# A helical minibinder against a DUF3870 domain

The target is a DUF3870 domain-containing protein from Bacillota, represented by this sequence: MSGYGSSTVFVTGVAKPGKDDPIASIYQVFFVSMVVDARTDQIVDAACNTASPMTEGFIRSLLIGHNLAAGVGEMTDAIRRRFFGLVQKALIVALKDAHNKYMMVKKQQLHLGG

The starting minibinder has 72 residues: SMTEWQKFKVAAMKTILYILRDLIKSSKGDKKKYKNYKKVFKASRAHLRAYVRKQLSKEEAEAIIADLPSPN

Structure prediction before any mutation:
Amino acid sequence: MSGYGSSTVFVTGVAKPGKDDPIASIYQVFFVSMVVDARTDQIVDAACNTASPMTEGFIRSLLIGHNLAAGVGEMTDAIRRRFFGLVQKALIVALKDAHNKYMMVKKQQLHLGG
Amino acid sequence: SMTEWQKFKVAAMKTILYILRDLIKSSKGDKKKYKNYKKVFKASRAHLRAYVRKQLSKEEAEAIIADLPSPN
């Protein structure tokens, strides 16, 4: 990702719908991708697999600036209050998955002495 | 040339295809999951093709499209 600082990493979180999950008929699988500054743990950019640029832009606005390592509580609270789309629950699940993957990357980087 | 947002979007959409390919491979023995993941892969690839053709030059778009993974 040229143009993002050398301390940034790329993380993708995935939400797979359950057997009777309503989003299965519309999305099948939901993704959120993020660029995270590993020095500050801040989300500097985000995208998802919705077809609507307006919906993606709104989701992006809820995520940018938050600390991904501190957990997802503040972001999930904001999503619950402000985002009433069909993928609300899927976004929260994908975000938790992204947090978990990010923590794995941080652990790996610390072991390598990075 | 691509903007930073466009570069990120293409990278994100390509990553989605690679994740879906892995999900397709891991869904062996579950016909419903396999079929659903292949459907999502094909739709996601079509969306990526449409995005780059709309947003980028013909040369850039076709180069990206030629490099996309298959569902197998």

The site is a face of β-strands bordered by loops and a helix. The binder's first helix lies across the strands, setting F8, A12, T15, I16, I19 and L20 against a largely nonpolar surface that includes target F10, T12, V14, V29 and F31. At one end, binder E4 touches target G3, while binder W5 and K9 reach E56 on the target's helix. At the other, the binder's second helix brings N36, Y37 and V40 to the target loop carrying Q28 and V29.

All structures and outcomes here come from computation, not experiment. Each round edits the baseline, the best binder up to that point, and is judged against it.

## The first helix and the target's N-terminus

Round 1 changes A to V at position 12, and the modelled complex seems far more loosely bound. Binder A12 rests against target F10, whereas the valine variant has no reliable placement on the target. Valine branches right beside the backbone, and its extra bulk probably does not fit between helix and strands. Alanine stays.

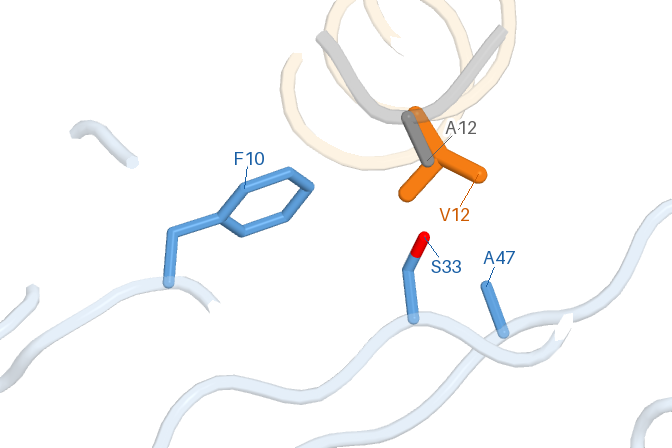
A to V at position 12, with the old side chain gray, the new one orange, and target F10, S33 and A47 blue. In every panel, a dashed line is a polar contact in that particular model; the description keeps to bonds found in a majority of the models.

Round 2 tests F to Y at position 8 with K to E at position 9, and the result is predicted to be a far looser binder. Binder F8 nestles among target Y4, F10, S33 to V35 and D45 to A47, and binder K9 forms a salt bridge with target E56. The variant's binding mode is uncertain. A buried hydroxyl could be costly, as could facing one carboxylate with another, but the round cannot separate the two. Neither edit is kept.

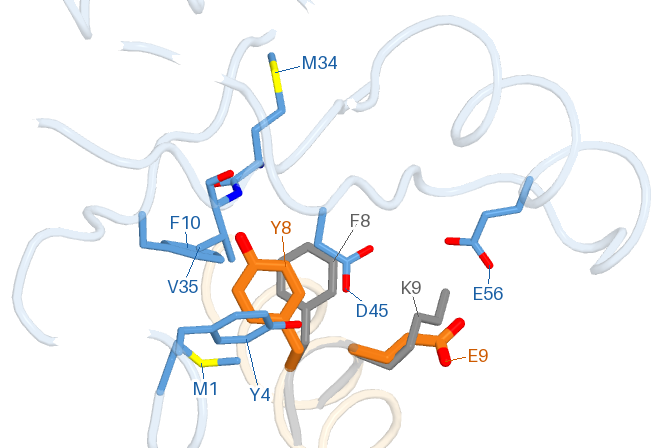
F to Y at position 8 and K to E at position 9, laid onto the earlier pose, with target Y4, F10, V35, D45 and E56.

In round 3, modelling suggests that E to T at position 4 brings a large gain in affinity. The glutamate touches only target G3. Threonine keeps that contact, leans on target Y4 and forms a hydrogen bond to the backbone of target S2. The benefit may come from a closer fit to this N-terminal segment or from shedding a negative charge. This variant becomes the baseline.

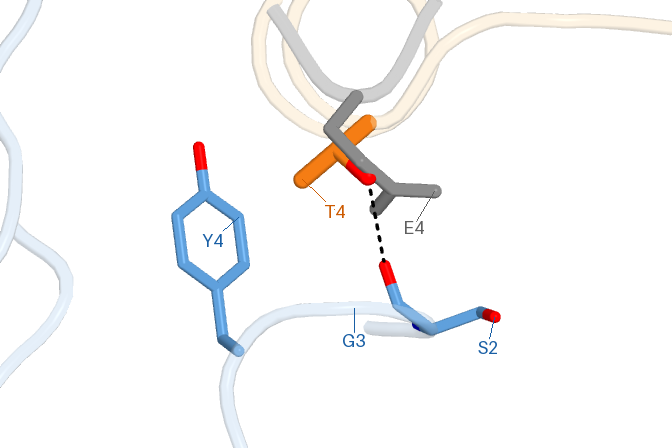
E to T at position 4, with target S2, G3 and Y4.

The predicted outcome of round 4, W to A at position 5 with K to T at position 7, is a large loss of binding. Binder W5 lies against target D45 and E56, and binder K7 against target S2. Neither shorter replacement stays in touch with the target, and the hydrogen bond from binder T4 disappears. Losing the broad indole surface plausibly hurts, though either edit could be responsible. Both are dropped.

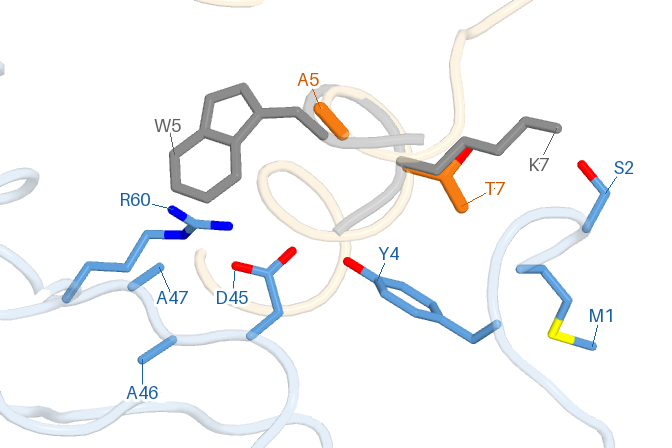
W to A at position 5 and K to T at position 7, with target S2, Y4, D45, A47 and R60.

## The strand face and its rim

In round 5, the binder bearing A to Y at position 12 and I to L at position 16 is expected to stick far worse than the baseline. Binder A12 and I16 meet target F10 and F31 respectively, but the variant cannot be positioned with confidence. Crowding by the tyrosine would agree with round 1, although the leucine's share is unknown. The baseline stands.

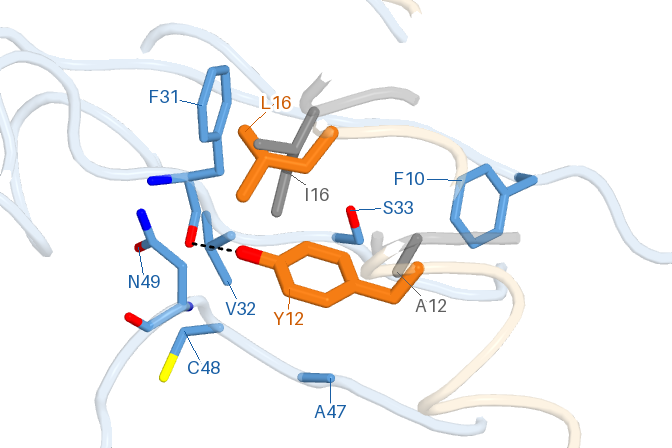
A to Y at position 12 and I to L at position 16, with target F10, F31, S33, C48 and N49.

With F to Y at position 8 and N to D at position 36, in round 6, the modelled binder holds the target far less firmly. In the baseline, F8 fills its pocket and N36 forms a hydrogen bond to the backbone of target Y27. No dependable structure emerges for the variant complex. Tyrosine again accompanies a large loss, which casts suspicion on its hydroxyl, but aspartate also adds a charge and removes a hydrogen-bond donor. Both edits are set aside.

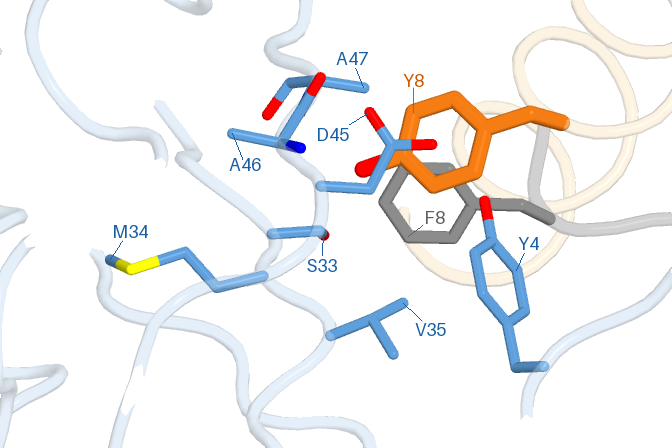
F to Y at position 8, with target Y4, S33 to V35 and D45 to A47.

Round 7 pairs F to L at position 8 with A to S at position 12, and the computed complex seems about as tightly bound as the baseline. Leucine reaches less of the pocket, retaining target F10, D45 and A47. Serine trades alanine's contact with target F10 for a hydrogen bond to target S33. Nearby, binder K9 gains a hydrogen bond to the backbone of target C48, binder W5 shifts from target D45 to A47, and binder T4 loses its hydrogen bond. The new polar contacts may offset the reduced packing. The pair is not adopted.

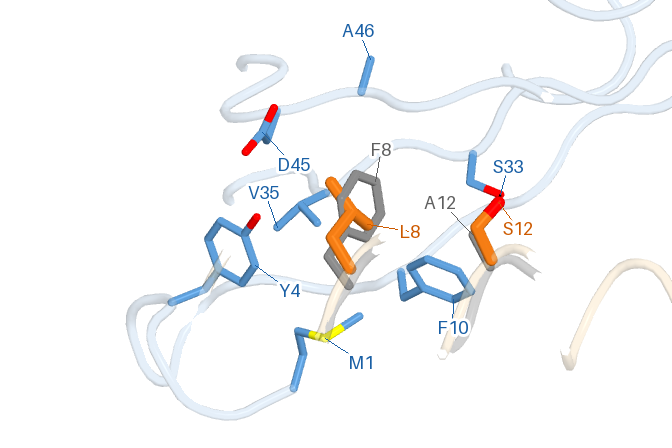
F to L at position 8 and A to S at position 12, with target Y4, F10, S33, V35 and D45.

Round 8 evaluates F to W at position 8, giving a binder predicted to be far looser than the baseline. The phenyl ring sits enclosed by target Y4, F10, V35 and their neighbours, while the tryptophan variant finds no convincing position. The larger indole probably exceeds the available room, so phenylalanine remains.

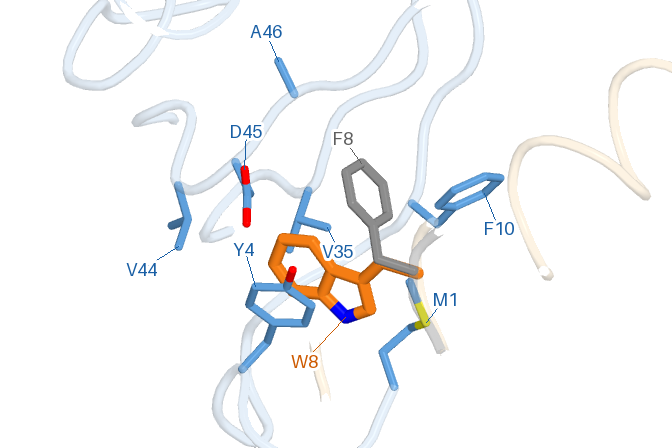
F to W at position 8, laid onto the earlier pose, with target Y4, F10, V35 and D45.

Round 9 makes I to L at position 19 and L to M at position 20, and modelling suggests that the binder loses affinity. Binder I19 spans target T12, V14 and F31, and leucine lets go of V14. Methionine at position 20 keeps the same partners, target V29 and F31. Binder T4 also loses its hydrogen bond. A poorer fit at position 19 is a reasonable reading, though neither edit is tested alone, and neither is kept.

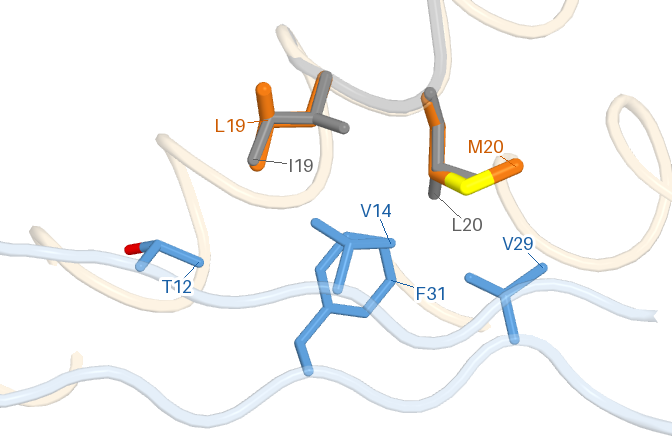
I to L at position 19 and L to M at position 20, with target T12, V14, V29 and F31.

The computed outcome of round 10, K to I at position 7, is a large loss of binding. Lysine lies against target S2, which isoleucine only grazes, and binder T4 no longer bonds to that residue's backbone. These small differences do not explain so large an effect. Lysine is retained.

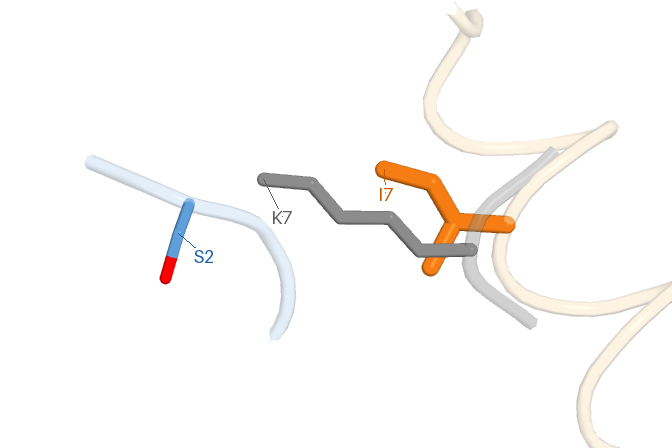
K to I at position 7, with target S2.

In round 11, the binder bearing T to K at position 4 is predicted to stick about as well as the baseline. Lysine preserves the contacts with target G3 and Y4 but lacks the hydrogen bond to target S2. That bond therefore looks dispensable, and the gain in round 3 more likely reflects reaching target Y4 or removing the glutamate. Threonine stays.

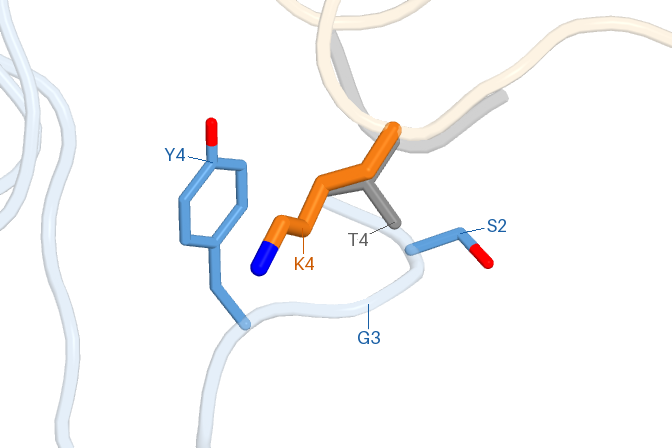
T to K at position 4, with target S2, G3 and Y4.

## The target's loops and the adjoining strands

With Y to I at position 37, in round 12, the modelled binder holds the target less firmly. From the second helix, binder Y37 extends to target V29, whereas isoleucine makes no lasting contact. A nonpolar side chain apparently helps here only if it is long enough to cross the gap. The edit is dropped.

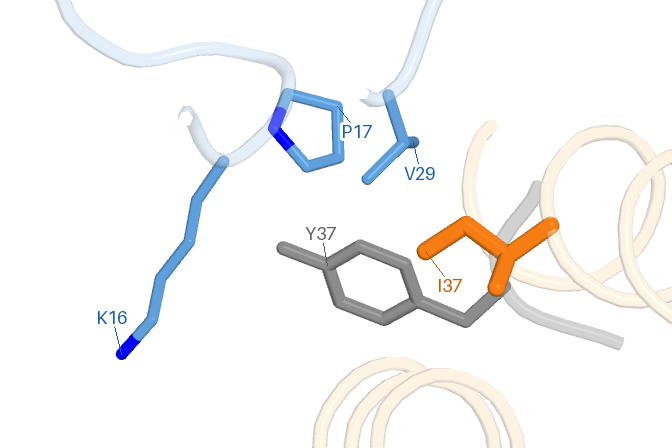
Y to I at position 37, with target K16, P17 and V29.

Round 13 changes I to M at position 16, and the predicted complex seems just about as tightly bound. Methionine keeps isoleucine's contact with target F31 and stretches on to target C48 and N49, while the hydrogen bond from binder T4 lapses. The wider reach brings no clear benefit, perhaps because ordering a flexible chain has its own cost. Isoleucine remains.

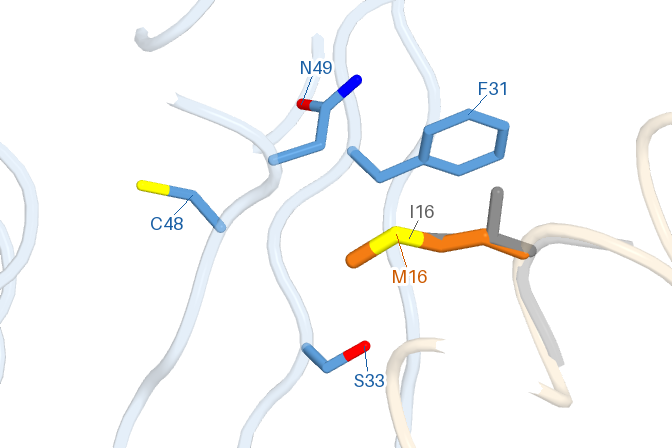
I to M at position 16, with target F31, S33, C48 and N49.

Round 14 tests K to F at position 33 with N to M at position 36, and the result is predicted to be a tighter binder than the baseline. Binder K33 has no steady partner, but phenylalanine lies against target K19. Methionine gives up asparagine's hydrogen bond to the backbone of target Y27 and settles against target P17, Q28 and V29. Binder T4 loses its hydrogen bond too. Added nonpolar surface seems to suit these loops, and removing a positive charge near target K19 may help. The credit belongs to the pair, and both edits enter the baseline.

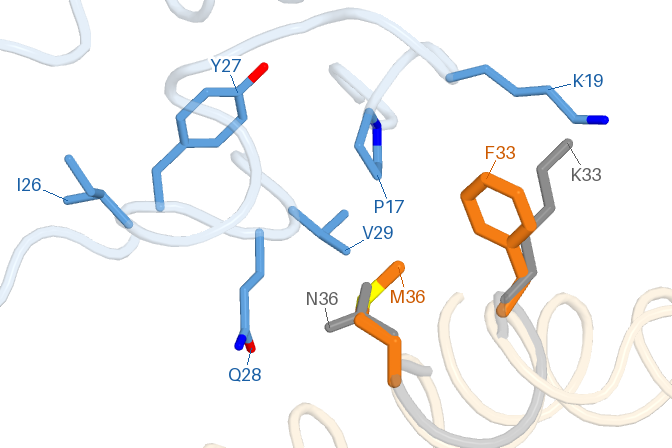
K to F at position 33 and N to M at position 36, with target P17, K19 and Y27 to V29.

In round 15, modelling suggests that the binder retains its affinity upon F to M at position 33. The ring's contact with target K19 gives way to a methionine contact with target P17. The loop appears to accept either sizeable nonpolar side chain, and the baseline keeps phenylalanine.

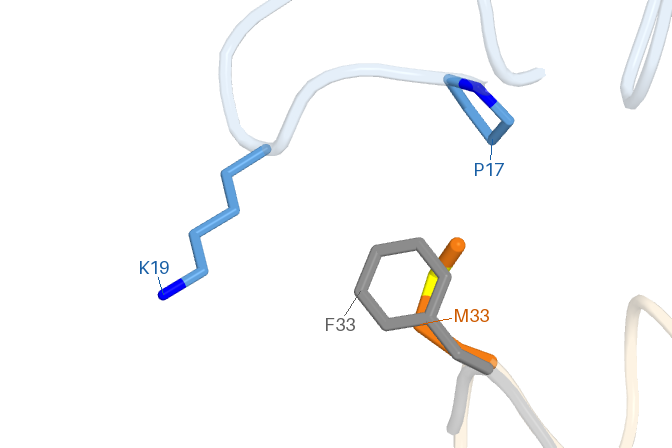
F to M at position 33, with target P17 and K19.

The expected outcome of round 16, V to N at position 40, is a gain in binding. Valine simply touches target Q28. Asparagine forms hydrogen bonds to the backbone of target Y27 and V29 and rests against the latter, while binder K32 and M36 pick up target S25 and Y27 respectively. An amide can both donate and accept hydrogen bonds, which probably suits a loop with exposed backbone groups. The edit is carried forward.

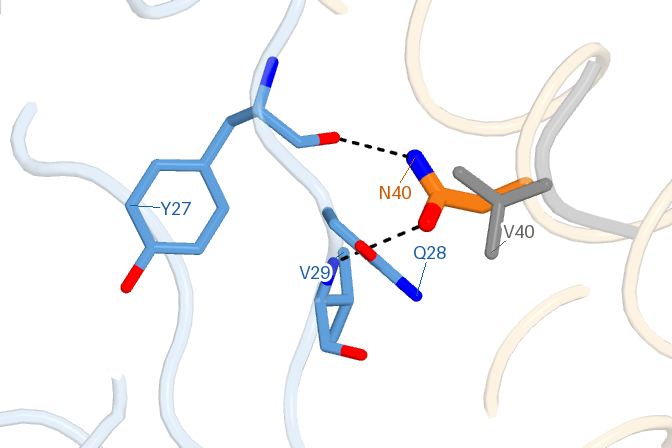
V to N at position 40, with target Y27, Q28 and V29.

## Around target F10

In round 17, the binder bearing A to I at position 11 is predicted to stick about as well as the baseline. Alanine only brushes target F10, and isoleucine makes fuller contact with it. This position presumably lies at the edge of the interface, where extra bulk is accommodated but earns little. Alanine stays.

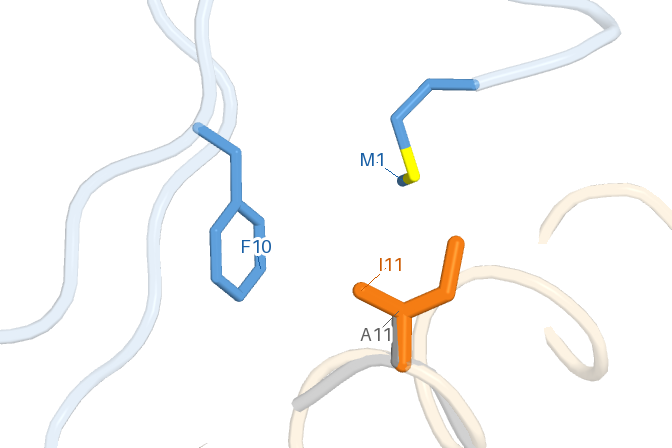
A to I at position 11, with target M1 and F10.

With F to V at position 8, in round 18, the modelled binder holds the target far less firmly. Phenylalanine spans the pocket from target Y4 and F10 to D45 and A47, while the valine variant's placement is unresolved. Valine is probably too short to fill that space, and it is less suited to a helix than the leucine of round 7. The edit is not kept.

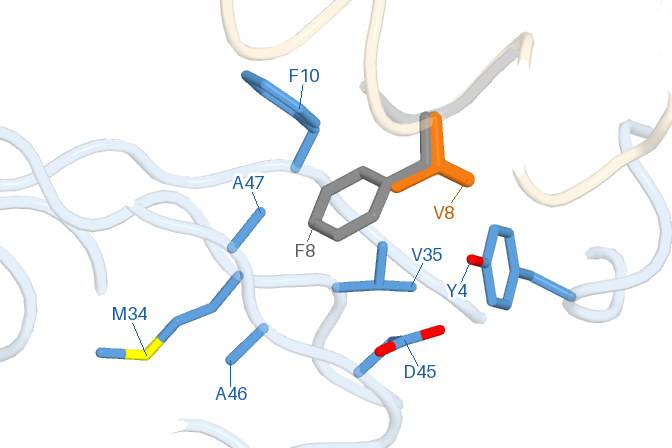
F to V at position 8, laid onto the earlier pose, with target Y4, F10, V35, D45 and A47.

## The whole interface

The best design of the series carries E to T at position 4, K to F at position 33, N to M at position 36 and V to N at position 40. Its interface is modelled with confidence, and it is predicted to bind far better than the start.

Its sequence is: SMTTWQKFKVAAMKTILYILRDLIKSSKGDKKFYKMYKKNFKASRAHLRAYVRKQLSKEEAEAIIADLPSPN

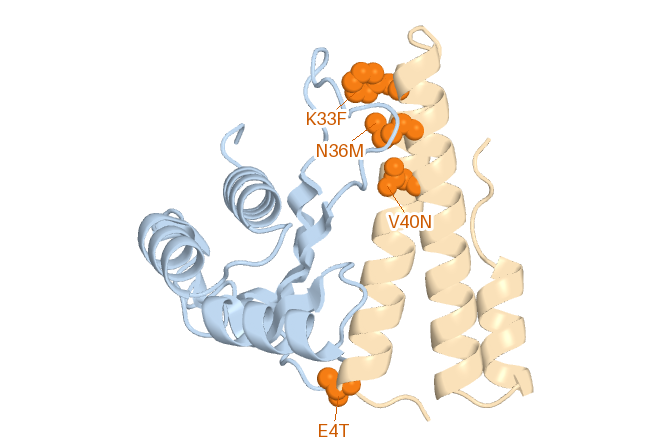
The whole final complex, with the target pale blue, the binder pale orange and the side chains that differ from the start as orange spheres.

The predictions favor a first helix closely fitted to the target's strands. Binder position 8 is best left as phenylalanine: tryptophan and valine fare badly, as do both variants containing tyrosine, and leucine is tolerated in its one test, alongside serine at position 12. Position 12 calls for a small side chain, whereas positions 11 and 16 accept isoleucine and methionine respectively. Binder K7 is worth preserving, and so are W5, K9, I19 and L20, though the evidence for these comes from paired edits. Position 4 does well with threonine or lysine, and glutamate is best avoided there.

On the second helix, the predictions favor side chains that reach the target's loops: sizeable nonpolar residues at positions 33 and 36, tyrosine over the shorter isoleucine at position 37, and asparagine at position 40 to pair with the target's backbone.